Interviewer: What is the target, and where does the binder sit?

Designer: It is a Knr4/Smi1-like domain-containing protein from Actinomycetes. A nanobody is modelled against one of its helices and the surrounding surface.

Interviewer: The target sequence is: MYKCMRARPLRSGSVSGHSSPLPHRNCATFADDGETAYAGSSGRRMLTMVDPVDAAELLIALVRENEDIANHGDGCDEAALAVVEDQLGRPLPPSYRRLIEEFGTWDLAGQEFLGVYRGEAPGGAVLGSGVETLVARAQYGLPADLVITALDGAGGLVVLDAAAPWGRGEYPVLGWTPGTTGRDLPRLADDFGNYALWASRRAVARRRGLAPSDL

The starting nanobody is: QVQLQESGGGLVQPGGSLRLSCAASGDTSNILSVGWYRQAPGHQRELVAVKNIRFFTLYTESVKGRFTISRDNARKMVYLQMNSLKPEDTAVYYCNAVRLYGTPDSTGVDNYWGQGTQVTVSS

Modelled complex:
């Protein structure tokens, strides 16, 4: 029996307006304020960055504290996770897997994450990052080692570089725009967990008129 | 198995308009994404437009603002409205569809192409 049910389509309220986009700059504008999206080996500059799975846990808490502006499922069964890893030909990174296990698919303050979930038709098919990656490979020319996780709010995709695993199986996070040639892609973060936490804090802060640090 | 049949191509003057149609038949349930590609003589096939069921529509830069992809699920039709046509839009246009298949334990996608329809914009 399938427990990876979508709470509802991700596009129902988040596609129609672009009211709550990710920052408009290249996502590499992390030159603002004391940190850099390019998480170098300098531990001091990274004191606000956490272990990727810990970042995922913080994001889970953030979603739970902001249910009035969030949508999510109830998680995803192990069989669905195995299907998506087979679709991709590689494992999900631990930080993304943790969020998928908790929510399946989710959005918060207009920031949408594909995740993994089972559709109602046909017969509980596994949808989300795996299927959208396969579609993009077939139609948009997405390179085979990139995995889609989200839209960036500016017509591009937030992707994982599965050709460059590090740590305990995390992948760098890059920006990708259909039509892009070559592999000189903007690096948004060193791992999904910290990227998603950062993006979600900014989305919540913008929605509520707060500074990201207040979250 | 899905079959795609394009129609609506032809000869048109620069600045003119055409509407391409693509009729889908066969097992058309669960088509996730539809698209139009084109291939001019001596060039590789290129993406023109893609409409994904999830939430975004993409256009190649040279056609943005001039072309519109749309989909009528009830009629099993995909359309490409082409306005302000230019000689460089001359090509064979192909309809494309990506369909979801599988069981709860084995999900994947299939990719389908039409035979193409010629669009000629003569100056």

How should we read the comparisons?

Designer: All structures and binding outcomes are computational estimates, not measurements. Each mutant is compared with the parent sequence, the best design so far. Numbering is sequential along each chain, not an antibody scheme.

Interviewer: In CDR3, binder T107 hydrogen-bonds to target Q87 and V126, while binder N111 grazes target A138. Predict how T107V/N111P shifts affinity.

Designer: Downward; predicted affinity drops. Valine loses both bonds and proline has no steady partner. The missing hydroxyl may matter, though either change could contribute.

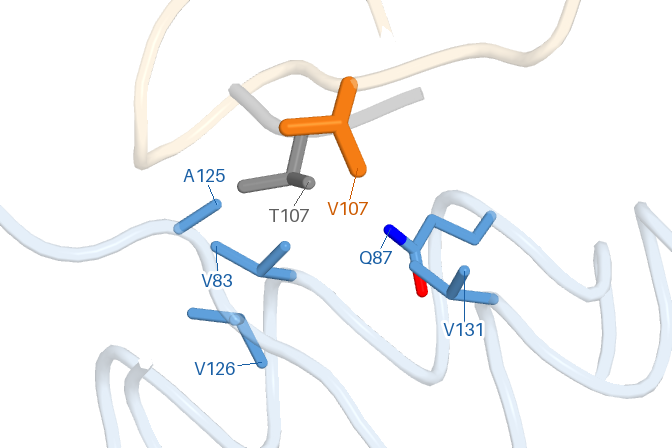
T107V, with the old side chain gray, the new orange, and target Q87, A125 and V126 blue. Dashes in these pictures mark polar contacts in a single prediction; some don't hold up in repeat predictions, and the text doesn't count them.

Interviewer: In CDR2, binder R54 hydrogen-bonds to target Y117; in CDR3, L100 rests against target P122, L127 and V131. Which way does binding move with R54L/L100I?

Designer: Sharply downward, by prediction. Leucine cannot make arginine's bond, and isoleucine keeps only target V131, so two anchors probably weaken together.

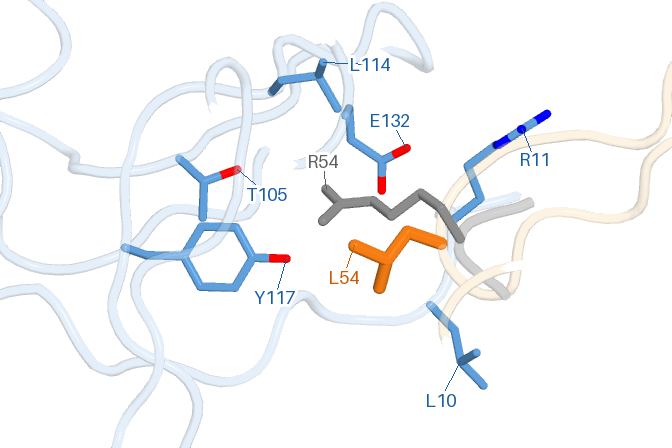
R54L beside target L114, Y117 and E132.

Interviewer: The backbone of binder P104, in CDR3, bonds to target R118. True or false: P104L would favor binding.

Designer: False; it is predicted to disfavor binding. Leucine meets target G123 and G124, but bonds to target R118 and V126 disappear, suggesting a disturbed loop.

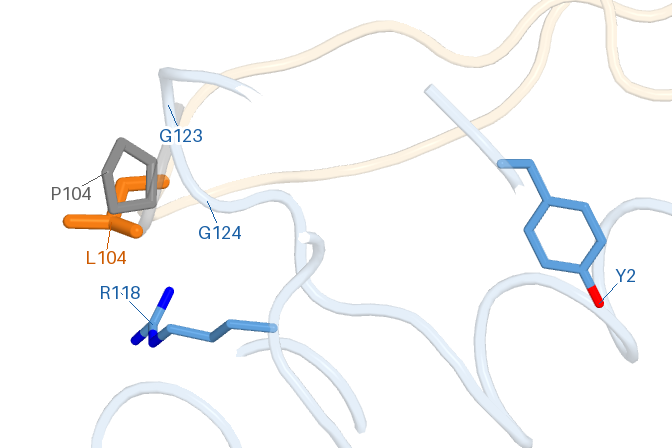
P104L beside target R118, G123 and G124.

Interviewer: Binder T107 also lies against target A125 and V126. Predict the affinity shift for T107V alone.

Designer: Downward; computed affinity falls. Valine only skims the site. It resembles threonine in shape, so the likely cost is the hydroxyl's bond to the target V126 backbone.

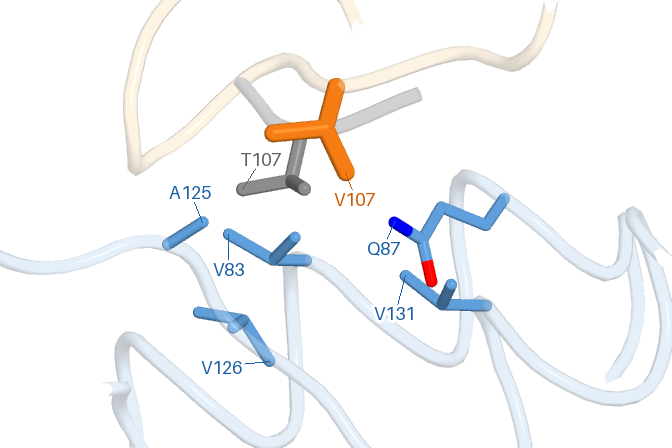
T107V beside target Q87, A125 and V126.

Interviewer: Which direction does binding move when that same threonine gives way in T107W?

Designer: Far downward in the prediction. Tryptophan reaches target V83, V84 and L134 but loses the V126 bond, and binder L100 loses packing. Its bulk probably displaces the loop.

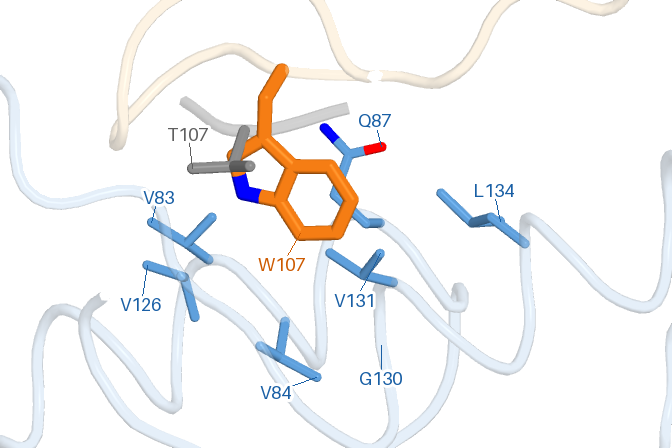
T107W beside target V83, V84, Q87 and L134.

Interviewer: Binder N30, in CDR1, brushes target A121 and P122, and binder S106 brushes target V83. True or false: N30L/S106Q would favor binding.

Designer: False; predicted binding is about the same. Leucine settles on target P122, glutamine finds no lasting contact, and binder L32 leaves target V135. Gain and loss may cancel.

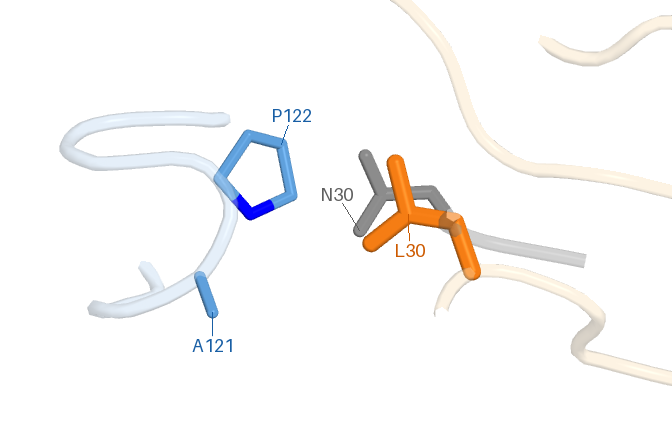
N30L beside target A121 and P122.

Interviewer: Binder T107 bonds to target Q87 and V126, and binder V109 touches target L134. Predict how T107S/V109L shifts affinity.

Designer: Downward; modelled affinity drops steeply. Leucine adds target V135, but serine makes neither bond. Threonine's methyl may help position its hydroxyl, or the larger leucine may move the loop.

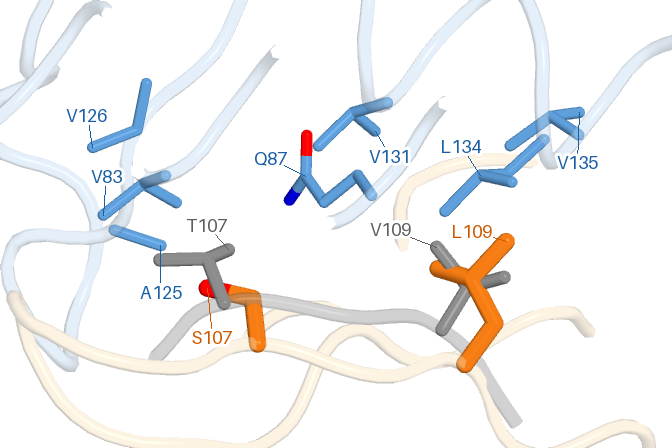
T107S/V109L beside target Q87, V126, L134 and V135.

Interviewer: Binder V50, in CDR2, sits against target Q139 and Y140. Where does binding move with V50Y/V109L, which also replaces the valine on target L134?

Designer: Nowhere much; the prediction stays flat. Tyrosine bonds to target E132 and leucine meets target V131, but the nanobody shifts, and its S33 and Y37 lose their bonds to target Q139. It looks like an even trade.

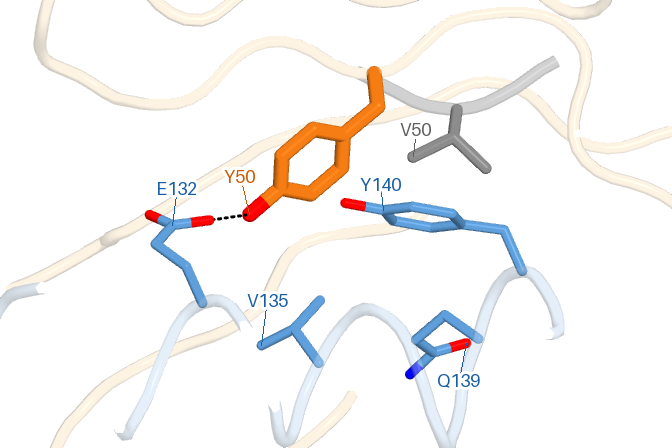
V50Y beside target E132, V135, Q139 and Y140.

Interviewer: Binder N52 bonds to target E132, and binder L100 covers target P122, L127 and V131. True or false: N52E/L100P would favor binding.

Designer: False; weaker binding is expected. Glutamate bonds to target Y140 but sits near the negative E132, while proline contacts target A125 and L127. Charge repulsion and a constrained backbone are both plausible costs.

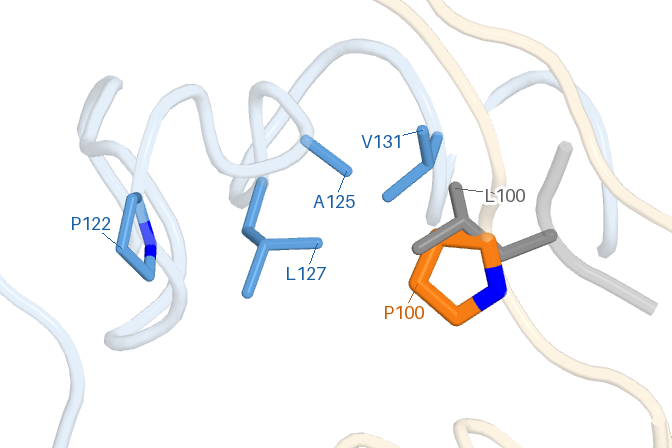
L100P beside target P122, A125, L127 and V131.

Interviewer: The parent sequence is still the original, with P104 bonding to target R118 and N111 grazing target A138. Predict the shift for P104E/N111L.

Designer: Upward; predicted affinity rises, and this becomes the parent sequence. Glutamate's backbone keeps the R118 bond and adds one to target G123, while leucine rests on A138. A backbone NH, which proline lacks, and added nonpolar contact could each help.

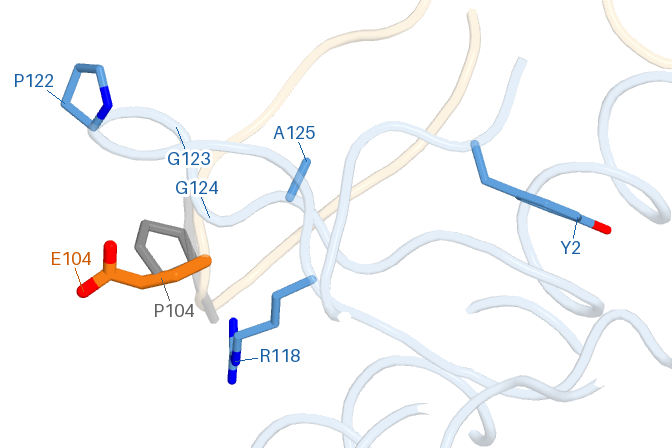
P104E beside target R118, G123 and G124.

Interviewer: Binder V50 now touches target Y140, and binder L100 touches target L127 and V131. Which way does V50F/L100V move binding?

Designer: Strongly downward, as modelled. Valine keeps leucine's partners and phenylalanine adds target V135, but the nanobody repositions and its N52 loses a bond to target Y140. The ring may crowd the helix.

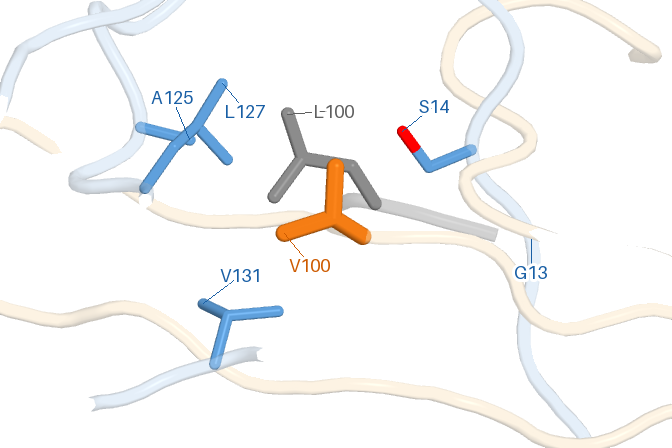
L100V beside target L127 and V131, with the old binder laid onto the new pose.

Interviewer: Binder L58, in CDR2, touches target P178, and binder T107 still bonds to target Q87 and V126. True or false: L58F/T107V would favor binding.

Designer: True, by prediction, and both changes carry forward. Phenylalanine spans target T177 and P178, valine rests on target A125, and binder E104 gains a backbone bond to target V126. T107V alone hurts the original design; here the ring may outweigh that cost, or E104 may take over the hydroxyl's job.

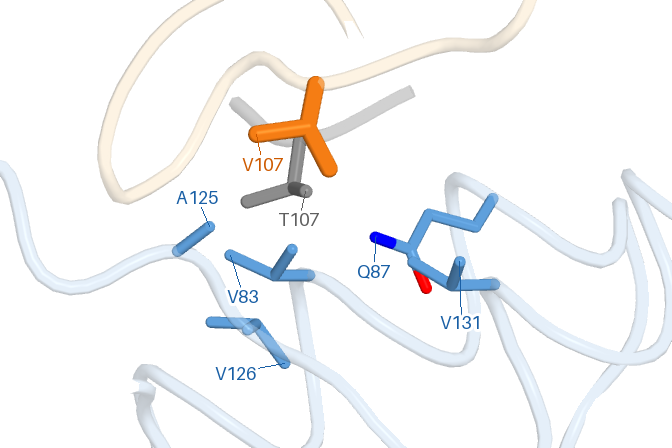
T107V beside target Q87, A125 and V126.

Interviewer: Binder F56 nestles among target Y140, L151, L157 and P178. Binder D105 touches target V83 and forms a salt bridge with target R118. Predict the shift for F56M/D105P.

Designer: Downward; affinity is expected to drop. Methionine merely grazes L151, and proline bonds to the target V126 backbone but cannot pair with R118. Both aromatic packing and charge are probably missed.

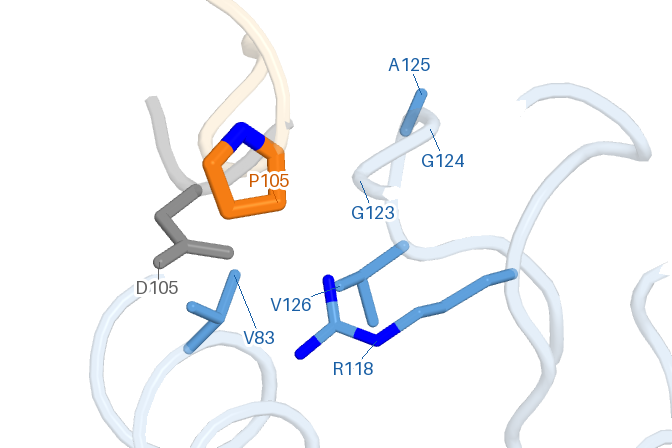
D105P beside target V83, R118 and V126.

Interviewer: Binder F55, in CDR2, lies against target L114 and L151. Which direction does binding move with F55G?

Designer: Upward in the prediction, giving a new parent sequence. Glycine hardly reaches L151, but binder R54 now rests on target E132, and binder F56 on target G155 and G156. Less bulk or more backbone freedom may let these neighbors settle.

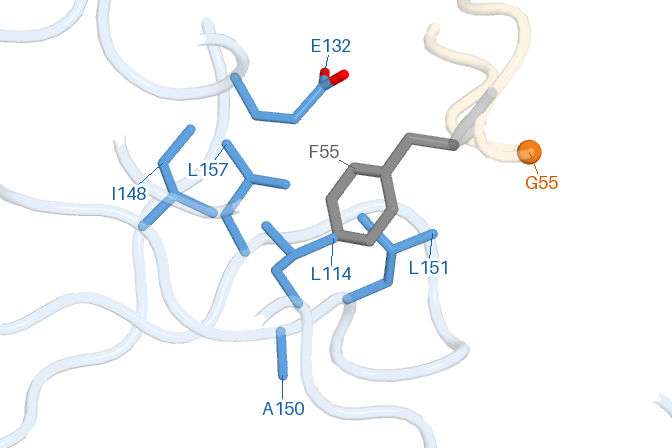
F55G beside target L114, E132 and L151.

Interviewer: In CDR1, binder L32 touches target V135, and binder S33 bonds to target Q139. True or false: L32F/S33M would favor binding.

Designer: False; predicted binding is much weaker. Both larger residues contact the helix around V135, but serine's bond is gone and the pose moves. There seems to be little spare room here.

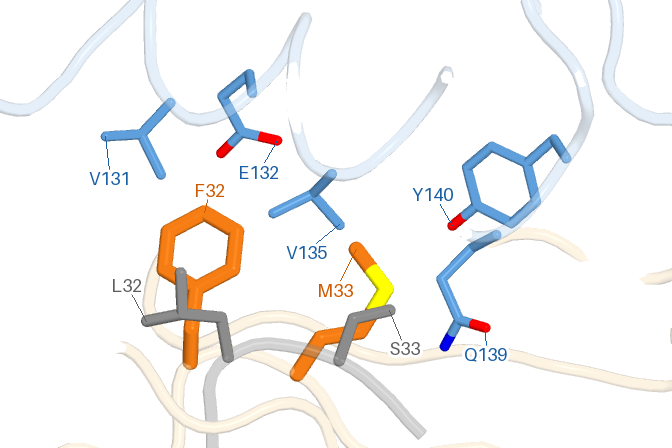
L32F/S33M beside target E132, V135, Q139 and Y140.

Interviewer: Binder F58 covers target T177 and P178, and binder L111 covers target A138 and Q139. Predict the shift for F58W/L111P.

Designer: Neither direction; computed affinity is about unchanged, so the parent sequence stays. Tryptophan keeps P178 and bonds to T177, perhaps offsetting proline's loss of contact.

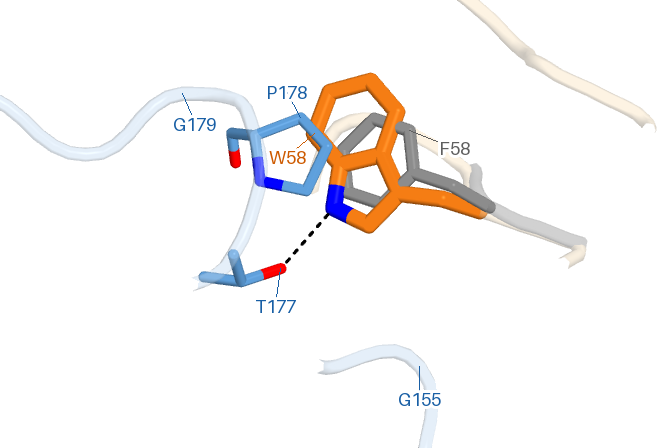
F58W beside target T177 and P178.

Interviewer: S33L/F58I replaces the serine bonded to target Q139 and the ring on target T177 and P178. Where does binding move?

Designer: Far downward, by prediction. The nanobody cannot be placed reliably, so contacts offer no explanation.

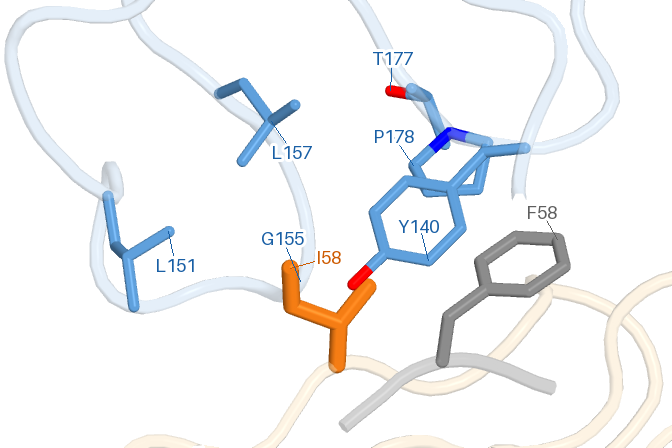
F58I beside target T177 and P178.

Interviewer: Binder V98 touches target V135 and Q139, and binder L111 touches target A138 and Q139. True or false: V98I/L111F would favor binding.

Designer: False; a large loss is predicted. Isoleucine keeps both partners and phenylalanine only A138, while the nanobody shifts and its E104 loses the bond to target V126. Extra bulk probably levers it out of position.

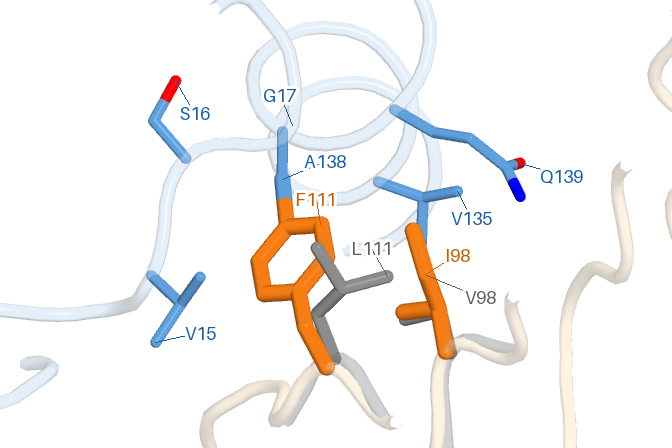
V98I/L111F beside target V135, A138 and Q139, with the old binder laid onto the new pose.

Interviewer: Which design comes out best?

Designer: The one carrying F55G/L58F/P104E/T107V/N111L. It is predicted to bind far better than the start, with a confidently modelled interface.

Its sequence is: QVQLQESGGGLVQPGGSLRLSCAASGDTSNILSVGWYRQAPGHQRELVAVKNIRGFTFYTESVKGRFTISRDNARKMVYLQMNSLKPEDTAVYYCNAVRLYGTEDSVGVDLYWGQGTQVTVSS

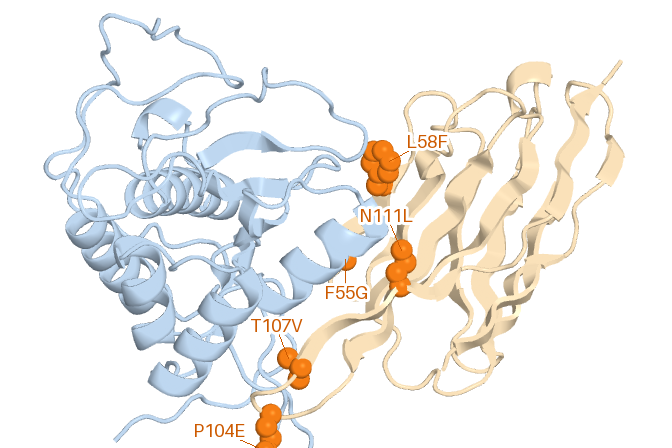
The final complex, with the target pale blue, the binder pale orange and side chains that differ from the start as orange spheres.

Interviewer: What does this target want from a binder?

Designer: The predictions favor a polar center, with binder S33, Y37 and N96 bonding to target Q139, binder N52 to target E132 and Y140, and binder R54 to target Y117. Around it, they favor moderately sized aliphatic residues at binder positions 32, 50, 98, 100, 109 and 111.

In CDR2, they favor glycine at 55 and aromatic rings at 56 and 58, facing the target patch around L151 and P178. In CDR3, they favor E104 making backbone bonds to target G123 and V126, and aspartate at 105 pairing with target R118. Binder position 107 suits a small branched residue: threonine originally, or valine alongside the later changes.

They argue against tryptophan at binder 107 and, less certainly because those changes come in pairs, against negative charge beside target E132 or added bulk along that helix, where new contacts often come at the cost of existing hydrogen bonds.